# Designing a minibinder against bacterial OsmC, one substitution at a time

The target is osmotically inducible protein C (OsmC) from bacteria, a family best known for breaking down peroxides. The sequence used here may be one domain of the full protein.

Target sequence: MTSDIPNHQPTHPSMPTRSADATWTGNLPDGSGTMQLESGAYEGAYSFRSRFEDGDGSNPEELIAAAHAGCYSMALSNVLAEAGHDPESVNTTADVTLQMVEGDPTITGIHLTTEASVPGLDADTFDEHAAAAKEGCPVSKALAGTEITLDASLT

The binder is a minibinder of 94 residues, and its helices 2 and 3 face the target.

Starting binder sequence: GYYNEKDLAELAKRLRGMTRDQIFKVFYPVPKDFMADGKALKAEFEQIAKDQGGKATPEQRADYDRRQTALGANYDKVEAIFRQAAREAKKREQ

Structure prediction before any mutation:
């Protein structure tokens, strides 16, 4: 009796894996941590206190907000370009909401506010593209467990 | 952790004049207390469903949802009071 484990070679190209690191030191109220992107483009301190107080430092929620705003802006620009339009700019803010859900702190929603400059494009067609970008954005797909809402307009 | 209107008013009054460190120390256990309350409410609901063959009635689920929503909204009010007090303390420390 013999058993062969099949050799599963990829048959299509794979996208690169991206990474980030975090180190936390201490207990929750007095401790602190750092987060660092693989690229070196960002390194930031964070703490339970900085997630509570406005001010210096960062927090996981705003990094998710940055990722979603960036991904959405790129996705919308691409959708517009594929439809034959030439956007001058796309500016997106993502507001990430953290709530207690059944006793657990939970990211429950993300609200995207987008303003785009697209000469010659009518509002109804723009709205269709903006909605498609929300559905097609990889970060939207990754965060589908949250309620994602969109307010998009032409400038 | 639930704070009625009197509790919220007393909290805001208590925090006036505190330093940022003092406010943070008072705040630190509050999320944990609300987490415990939310988990206790969930356990109560799960026990009701278990006692009825695994399924709560629509009325019981609606009551559970309302109570969880009220608890979350209450936490938001409490947290907002702490954040405002911390902002005011930061201004005094500048």
């Amino acid at each position: 009796m013999t058993s062969d484990i099949p050799n599963h070679q990829p048959t299509h190209p794979s996208m690169p894996t991206r990474s980030a690191d975090a180190t936390w030191t201490g207990n929750l109220p007095d401790g602190s941590g750092t987060m660092q992107l693989e690229s070196g483009a960002y390194e930031g301190a964070y703490s339970f206190r900085s997630r509570f107080e406005d001010g210096d430092g960062s927090n996981p929620e705003e990094l998710i907000a940055a990722a979603h705003a960036g991904c959405y802006s790129m996705a919308l620009s691409n959708v517009l370009a594929e439809a034959g339009h030439d956007p001058e700019s796309v500016n997106t803010t993502a507001d990430v909401t953290l709530q207690m859900v059944e006793g657990d702190p939970t990211i429950t929603g993300i609200h995207l506010t987008t303003e785009a400059s697209v000469p010659g494009l009518d509002a109804d067609t723009f709205d269709e593209h903006a909605a498609a970008a929300k559905e097609g954005c990889p970060v939207s797909k990754a965060l589908a467990g949250t309620e994602i809402t969109l307010d998009a307009s032409l400038t | 952790g639930y704070y009625n209107e009197k509790d919220l008013a007393e909290l805001a009054k208590r925090l006036r004049g505190m330093t940022r460190d003092q406010i943070f120390k008072v705040f630190y256990p509050v999320p944990k207390d609300f987490m415990a309350d939310g988990k206790a409410l969930k356990a109560e609901f799960e026990q009701i469903a278990k006692d009825q063959g695994g399924k709560a009635t629509p009325e019981q689920r609606a009551d559970y949802d309302r109570r969880q929503t009220a608890l979350g909204a209450n936490y938001d009010k409490v947290e907002a009071i702490f954040r405002q007090a911390a902002r005011e303390a930061k201004k005094r420390e500048q």

The site on the target mixes greasy and charged surface. F48, R49 and F52 lie on a helix, with P29 in a nearby loop, and M100 and P105 add more nonpolar surface from strands. Around them sits a good deal of negative charge: E53, D54 and D56 in one loop, E102 in another, and D104 at a strand. R49 is the positive exception.

No laboratory measurements stand behind this account; the structures and the binding outcomes are all computed predictions.

Each variant below is compared with the template, meaning the best design so far. A substitution is carried forward only when its variant becomes the new template.

## 1. F27Q and Y28A

What happens when two neighboring aromatics on binder helix 2 are replaced, F27 by glutamine and Y28 by alanine?

Result: the variant is predicted to bind far more weakly, so the template stays. In the template, F27 packs against target F48 and F52, while Y28 packs against P29 and F48. The variant's own pose is too uncertain to read. A likely reason is the loss of aromatic surface facing a nonpolar patch, though the pair cannot be separated.

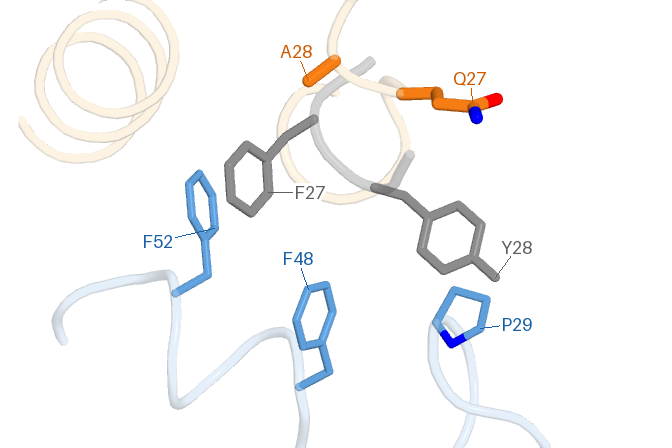
Y28A and F27Q laid onto the earlier design's pose, with old side chains gray, new ones orange and target residues P29, F48 and F52 blue. In every panel, a dashed line is a polar contact in that particular model; the text goes by what most predictions agree on, which may be fewer bonds.

## 2. F27Y and F82Q

Can F27 on helix 2 become tyrosine, keeping its ring, while F82 on helix 3 becomes glutamine?

Result: computed binding goes down, and the template is unchanged. Both phenylalanines pack on target F52 in the template, and F27 also reaches F48. The model gives no reliable placement for the new side chains. Both changes add polarity beside a nonpolar ring, which may be the cost, but the test doesn't say which one matters more.

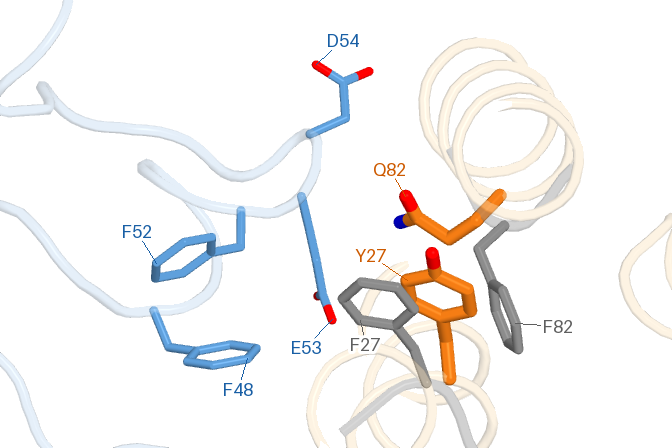
F27Y and F82Q near target residues F48, F52, E53 and D54.

## 3. F24V and D76G

What if F24 on helix 2 shrinks to valine and D76 on helix 3 becomes glycine?

Result: the variant underperforms the template in silico and is not carried forward. F24 packs on target P29, F48 and R49, whereas D76 only grazes Q99. Valine is smaller and has no ring, so lost packing is a plausible cause. Glycine can also loosen a helix, and with an unreliable pose the two effects stay tangled.

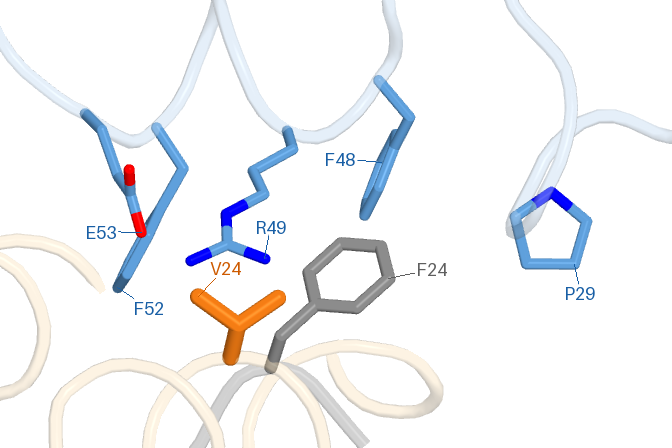
F24V near target residues P29, F48, R49, F52 and E53.

## 4. Y64I and R83E

How does helix 3 fare with isoleucine in place of Y64 and a reversed charge at R83?

Result: predicted affinity decreases by a large margin, and the template holds. Y64 hydrogen-bonds to target E102 and packs on it. R83 hydrogen-bonds to the backbone of R51 and F52 and packs on F52. No trustworthy pose shows what replaces these contacts. Isoleucine cannot make the hydrogen bond, and a glutamate at 83 would bring negative charge toward acidic E53 and D54; either or both could explain the drop.

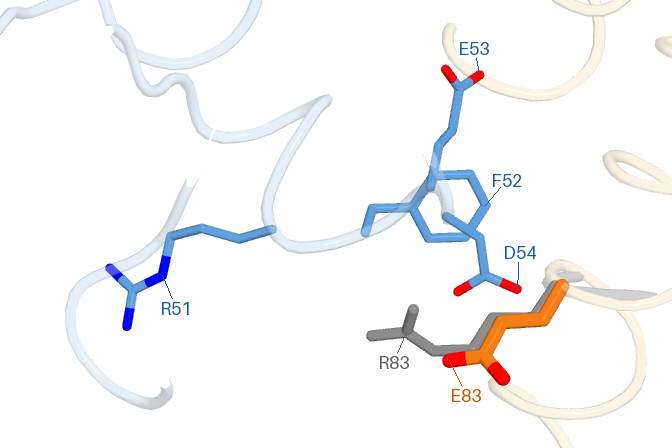
R83E laid onto the earlier design's pose, near target residues R51, F52, E53 and D54.

## 5. K39R

Does it matter which positively charged side chain sits at position 39, near the end of helix 2?

Result: computed binding is essentially unchanged, so the template stays as it was. K39 forms a salt bridge with target D104 and packs on G103. R39 keeps the salt bridge but loses the packing. Preserving the charge pairing probably accounts for the near tie.

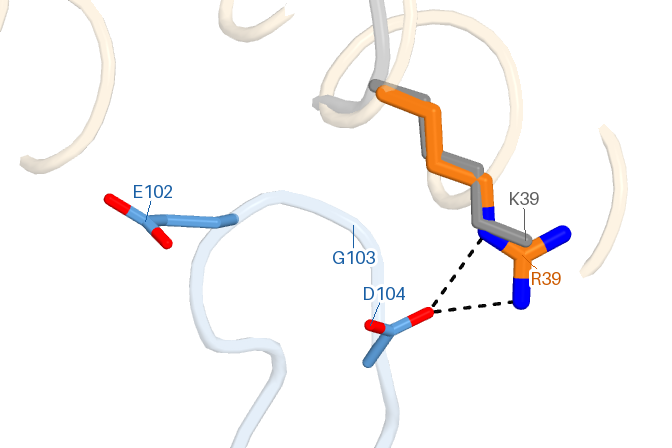
K39R near target residues E102, G103 and D104.

## 6. R83L

With R83 on helix 3 changed alone, can leucine do its job?

Result: the variant is predicted to bind more weakly, and the template remains. Here the drop belongs to one substitution. The template's arginine combines packing on target F52 with hydrogen bonds to the backbone of R51 and F52. Leucine could still offer nonpolar surface, but it has neither the positive charge nor the hydrogen-bonding groups, a likely reason for the loss. Its modelled position is not dependable.

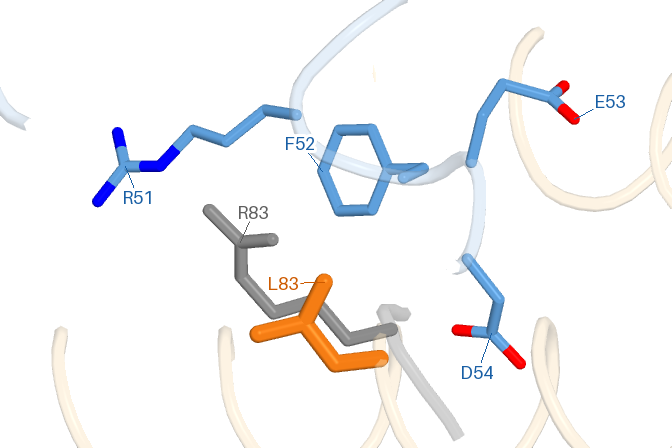
R83L near target residues R51, F52, E53 and D54.

## 7. F27L and F34R

Is a nonpolar but ringless leucine enough at position 27, when F34 on the same helix also becomes arginine?

Result: predicted affinity decreases sharply, and neither change is kept. F27 packs on target F48 and F52; F34 makes only slight contact with G103. Leucine keeps the greasy character but loses the ring, while arginine puts a charge where there was none. The uncertain pose doesn't show which change does the damage.

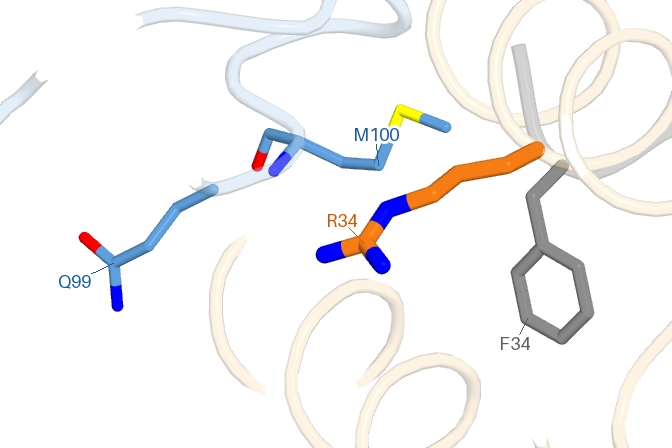
F34R laid onto the earlier design's pose, near target residues Q99 and M100.

## 8. K39H

What if position 39 carries histidine, a ring that can hydrogen-bond, instead of lysine?

Result: the variant is predicted to bind more tightly and becomes the new template. K39 paired its charge with target D104 and packed on G103. H39 still packs on G103, hydrogen-bonds to that residue's backbone, and hydrogen-bonds to D104 in place of the salt bridge. The added backbone contact is a reasonable explanation for the gain.

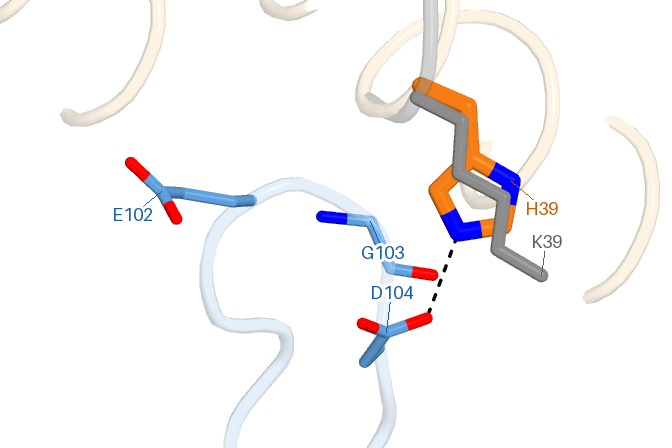
K39H near target residues E102, G103 and D104.

## 9. F24I, F27H and M35D

Can helix 2 take three changes together: isoleucine at F24, histidine at F27 and aspartate at M35?

Result: computed binding goes down a long way, and the K39H template stands. F24 packs on target P29, F48 and R49, F27 on F52, and M35 on M100, G103 and P105. All three replacements reduce nonpolar or aromatic surface, and D35 adds negative charge not far from acidic E102 and D104. Those are plausible causes, but the model finds no dependable pose and the shares can't be assigned.

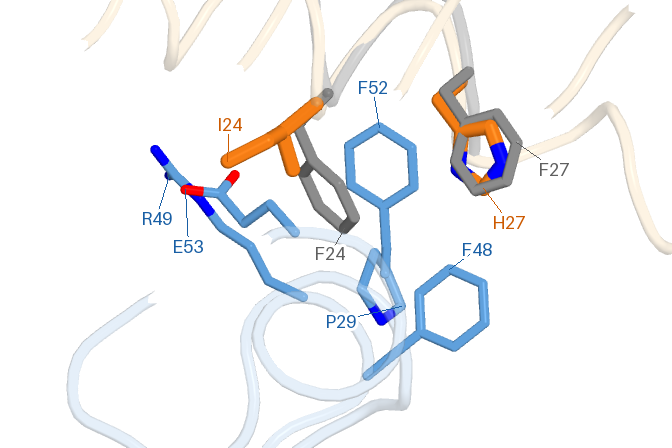
F24I and F27H laid onto the earlier design's pose, near target residues P29, F48, R49, F52 and E53.

## 10. F24L, A86I and K90E

Does leucine suit position 24 when helix 3 also takes isoleucine at A86 and glutamate at K90?

Result: the variant falls far below the template in silico and is dropped. F24 packs on target P29, F48 and R49, A86 packs on F52, and K90 lightly touches D54 and G55. Reversing the charge at 90 beside an acidic loop looks unfavorable, and leucine lacks phenylalanine's ring. Without a clear pose, the blame stays shared.

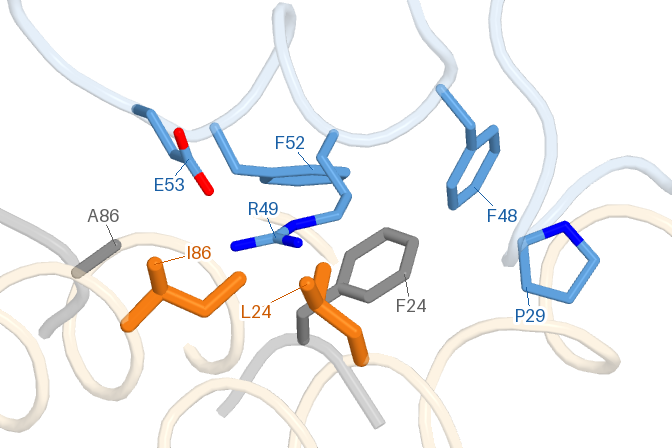
F24L and A86I near target residues P29, F48, R49, F52 and E53.

## 11. Y64V

What does Y64 on helix 3 contribute when it alone changes, here to valine?

Result: the variant is predicted to bind far more weakly, and the template keeps its tyrosine. Y64 both packs on target E102 and hydrogen-bonds to it. Valine is smaller and has no hydroxyl, so it cannot replace that hydrogen bond, which probably contributes to the loss. The new pose is unclear, but the large drop belongs to this position.

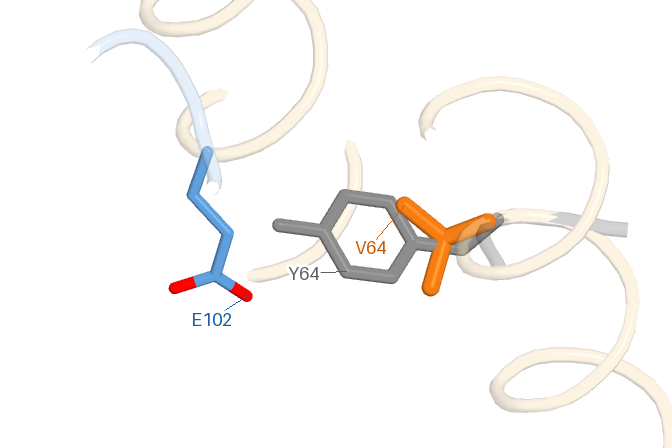
Y64V laid onto the earlier design's pose, near target residue E102.

## 12. D37E and H39K

What if H39 goes back to lysine while D37, also on helix 2, lengthens to glutamate?

Result: predicted affinity decreases greatly, so H39 stays. It gives up a side chain that packs on target G103 and hydrogen-bonds to both that residue's backbone and D104. Yet lysine at 39 was only plainly behind histidine earlier, so the size of this drop suggests that D37E, or the combination, adds a cost. D37 has no steady target contact, and the contacts don't explain why.

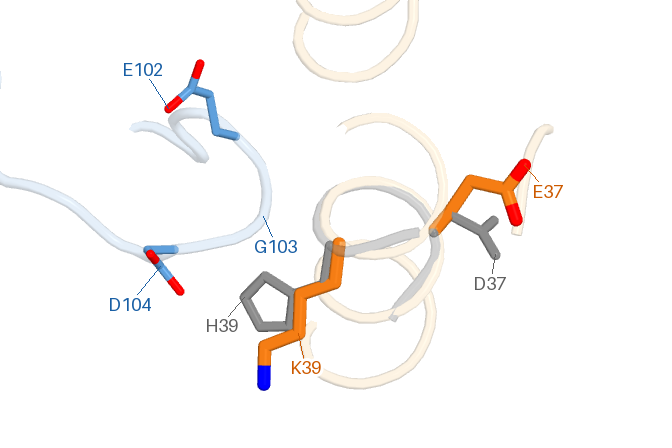
H39K and D37E laid onto the earlier design's pose, near target residues E102, G103 and D104.

## 13. Y3M, P31Y and K55E

Can an aromatic ring be added at P31 on helix 2, alongside Y3M and K55E in loops?

Result: the variant outperforms the template by a wide margin in silico, and all three substitutions are carried forward. P31 only brushed target F48 and M100; Y31 packs on both. Residues 3 and 55 have no steady target contact before or after. Elsewhere, R20 no longer sits close to the like charge of R49, and M35 loses its packing on P105. The new aromatic packing is the clearest candidate for the gain, but the variant doesn't isolate it.

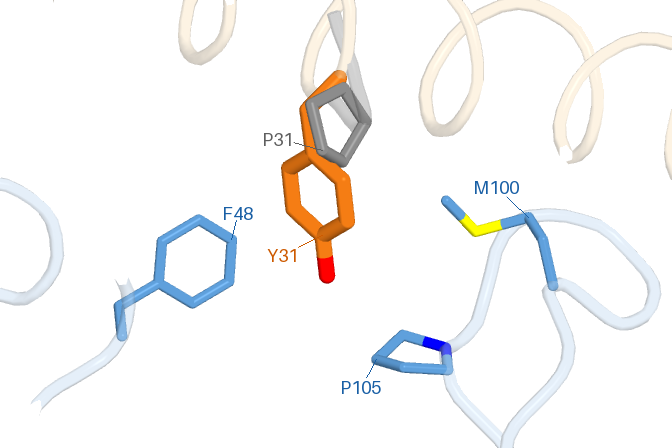
P31Y near target residues F48, M100 and P105.

## 14. F24V, F27W and G38K

Would a larger aromatic, tryptophan, work at F27 when F24V and G38K join it on helix 2?

Result: computed binding goes down heavily, and the template is retained. F24 packs on target P29, F48 and R49, F27 on F48 and F52, and G38 lightly touches E102 and G103. Valine gives up ring surface, while tryptophan and lysine both need more room than the residues they replace. Any of these could hurt; the pose is too uncertain to choose.

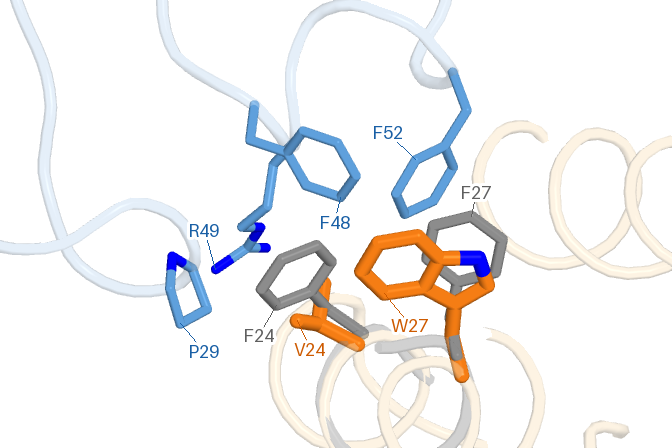
F24V and F27W laid onto the earlier design's pose, near target residues P29, F48, R49 and F52.

## 15. T69E and A86L

Can helix 3 gain from leucine at A86 together with glutamate at T69?

Result: the variant is predicted to bind more tightly and becomes the template. A86 had only slight contact with target E53; L86 packs on it, plausibly because leucine is larger. Residue 69 makes no steady target contact either way. Binder E79 also gains packing on F52, while F24 loses its packing on P29 and F48. The two substitutions share the credit.

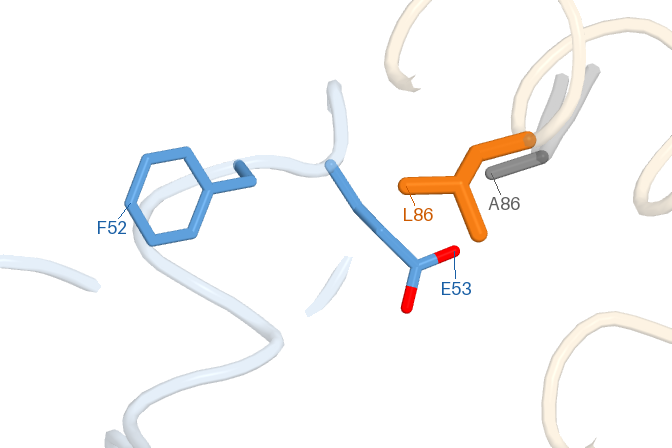
A86L near target residues F52 and E53.

## 16. F24D

Could position 24 trade its ring for a charge, with aspartate facing R49?

Result: predicted affinity decreases by a large margin, and F24 remains. In the template it packs on target R49, F52 and E53. D24 does gain a salt bridge with R49, but it also sits close to the like charge of E53. Binder R20 loses its salt bridge with E53, and R83 loses its hydrogen bond to the backbone of F52. One new charge pair apparently doesn't repay the lost packing and disturbed neighbors.

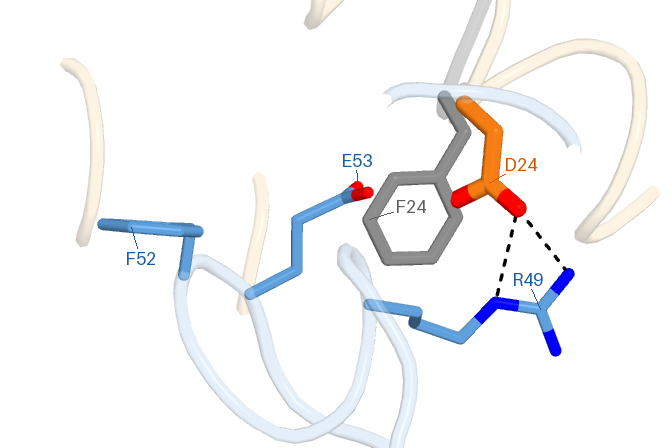
F24D near target residues R49, F52 and E53.

## The final design

The best design overall is the template from trial 15. It carries Y3M, P31Y, K39H, K55E, T69E and A86L, and is predicted to bind far more tightly than the starting design, through a confidently modelled interface.

Final binder sequence: GYMNEKDLAELAKRLRGMTRDQIFKVFYPVYKDFMADGHALKAEFEQIAKDQGGEATPEQRADYDRRQEALGANYDKVEAIFRQALREAKKREQ

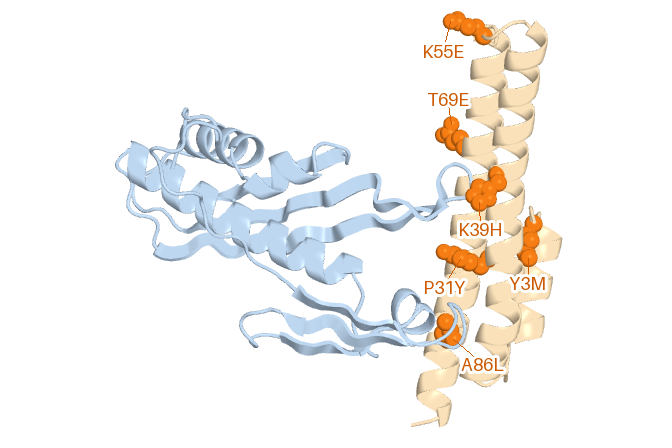
The whole final complex, with the target pale blue, the binder pale orange and the side chains that differ from the start shown as orange spheres.

## What this target wants from a binder

The predictions favor an aromatic face on binder helix 2, set against target F48, F52 and their neighbors. Phenylalanine is the best choice tried at 24 and 27. Aspartate at 24 is costly by itself; the other replacements at these positions were tested only in combinations, so their individual costs are uncertain. Tyrosine at 31 fits the same pattern, reaching F48 and M100, though it arrived with two other changes.

Around that core, the acidic loops favor positive or hydrogen-bonding side chains. R83 is best left as arginine, since leucine alone weakens predicted binding. In the final model, R20, R87 and K90 also form salt bridges with acids among E53, D54 and D56. Y64 should keep its tyrosine opposite E102, and histidine is the best residue tried at 39, where it meets G103 and D104. Leucine at 86 looks useful beside E53, with credit shared with T69E.

What to avoid is trading aromatic surface for a lone charge, or pointing negative charge at the acidic loops. A new salt bridge is worth little in these predictions if it costs the packing around it.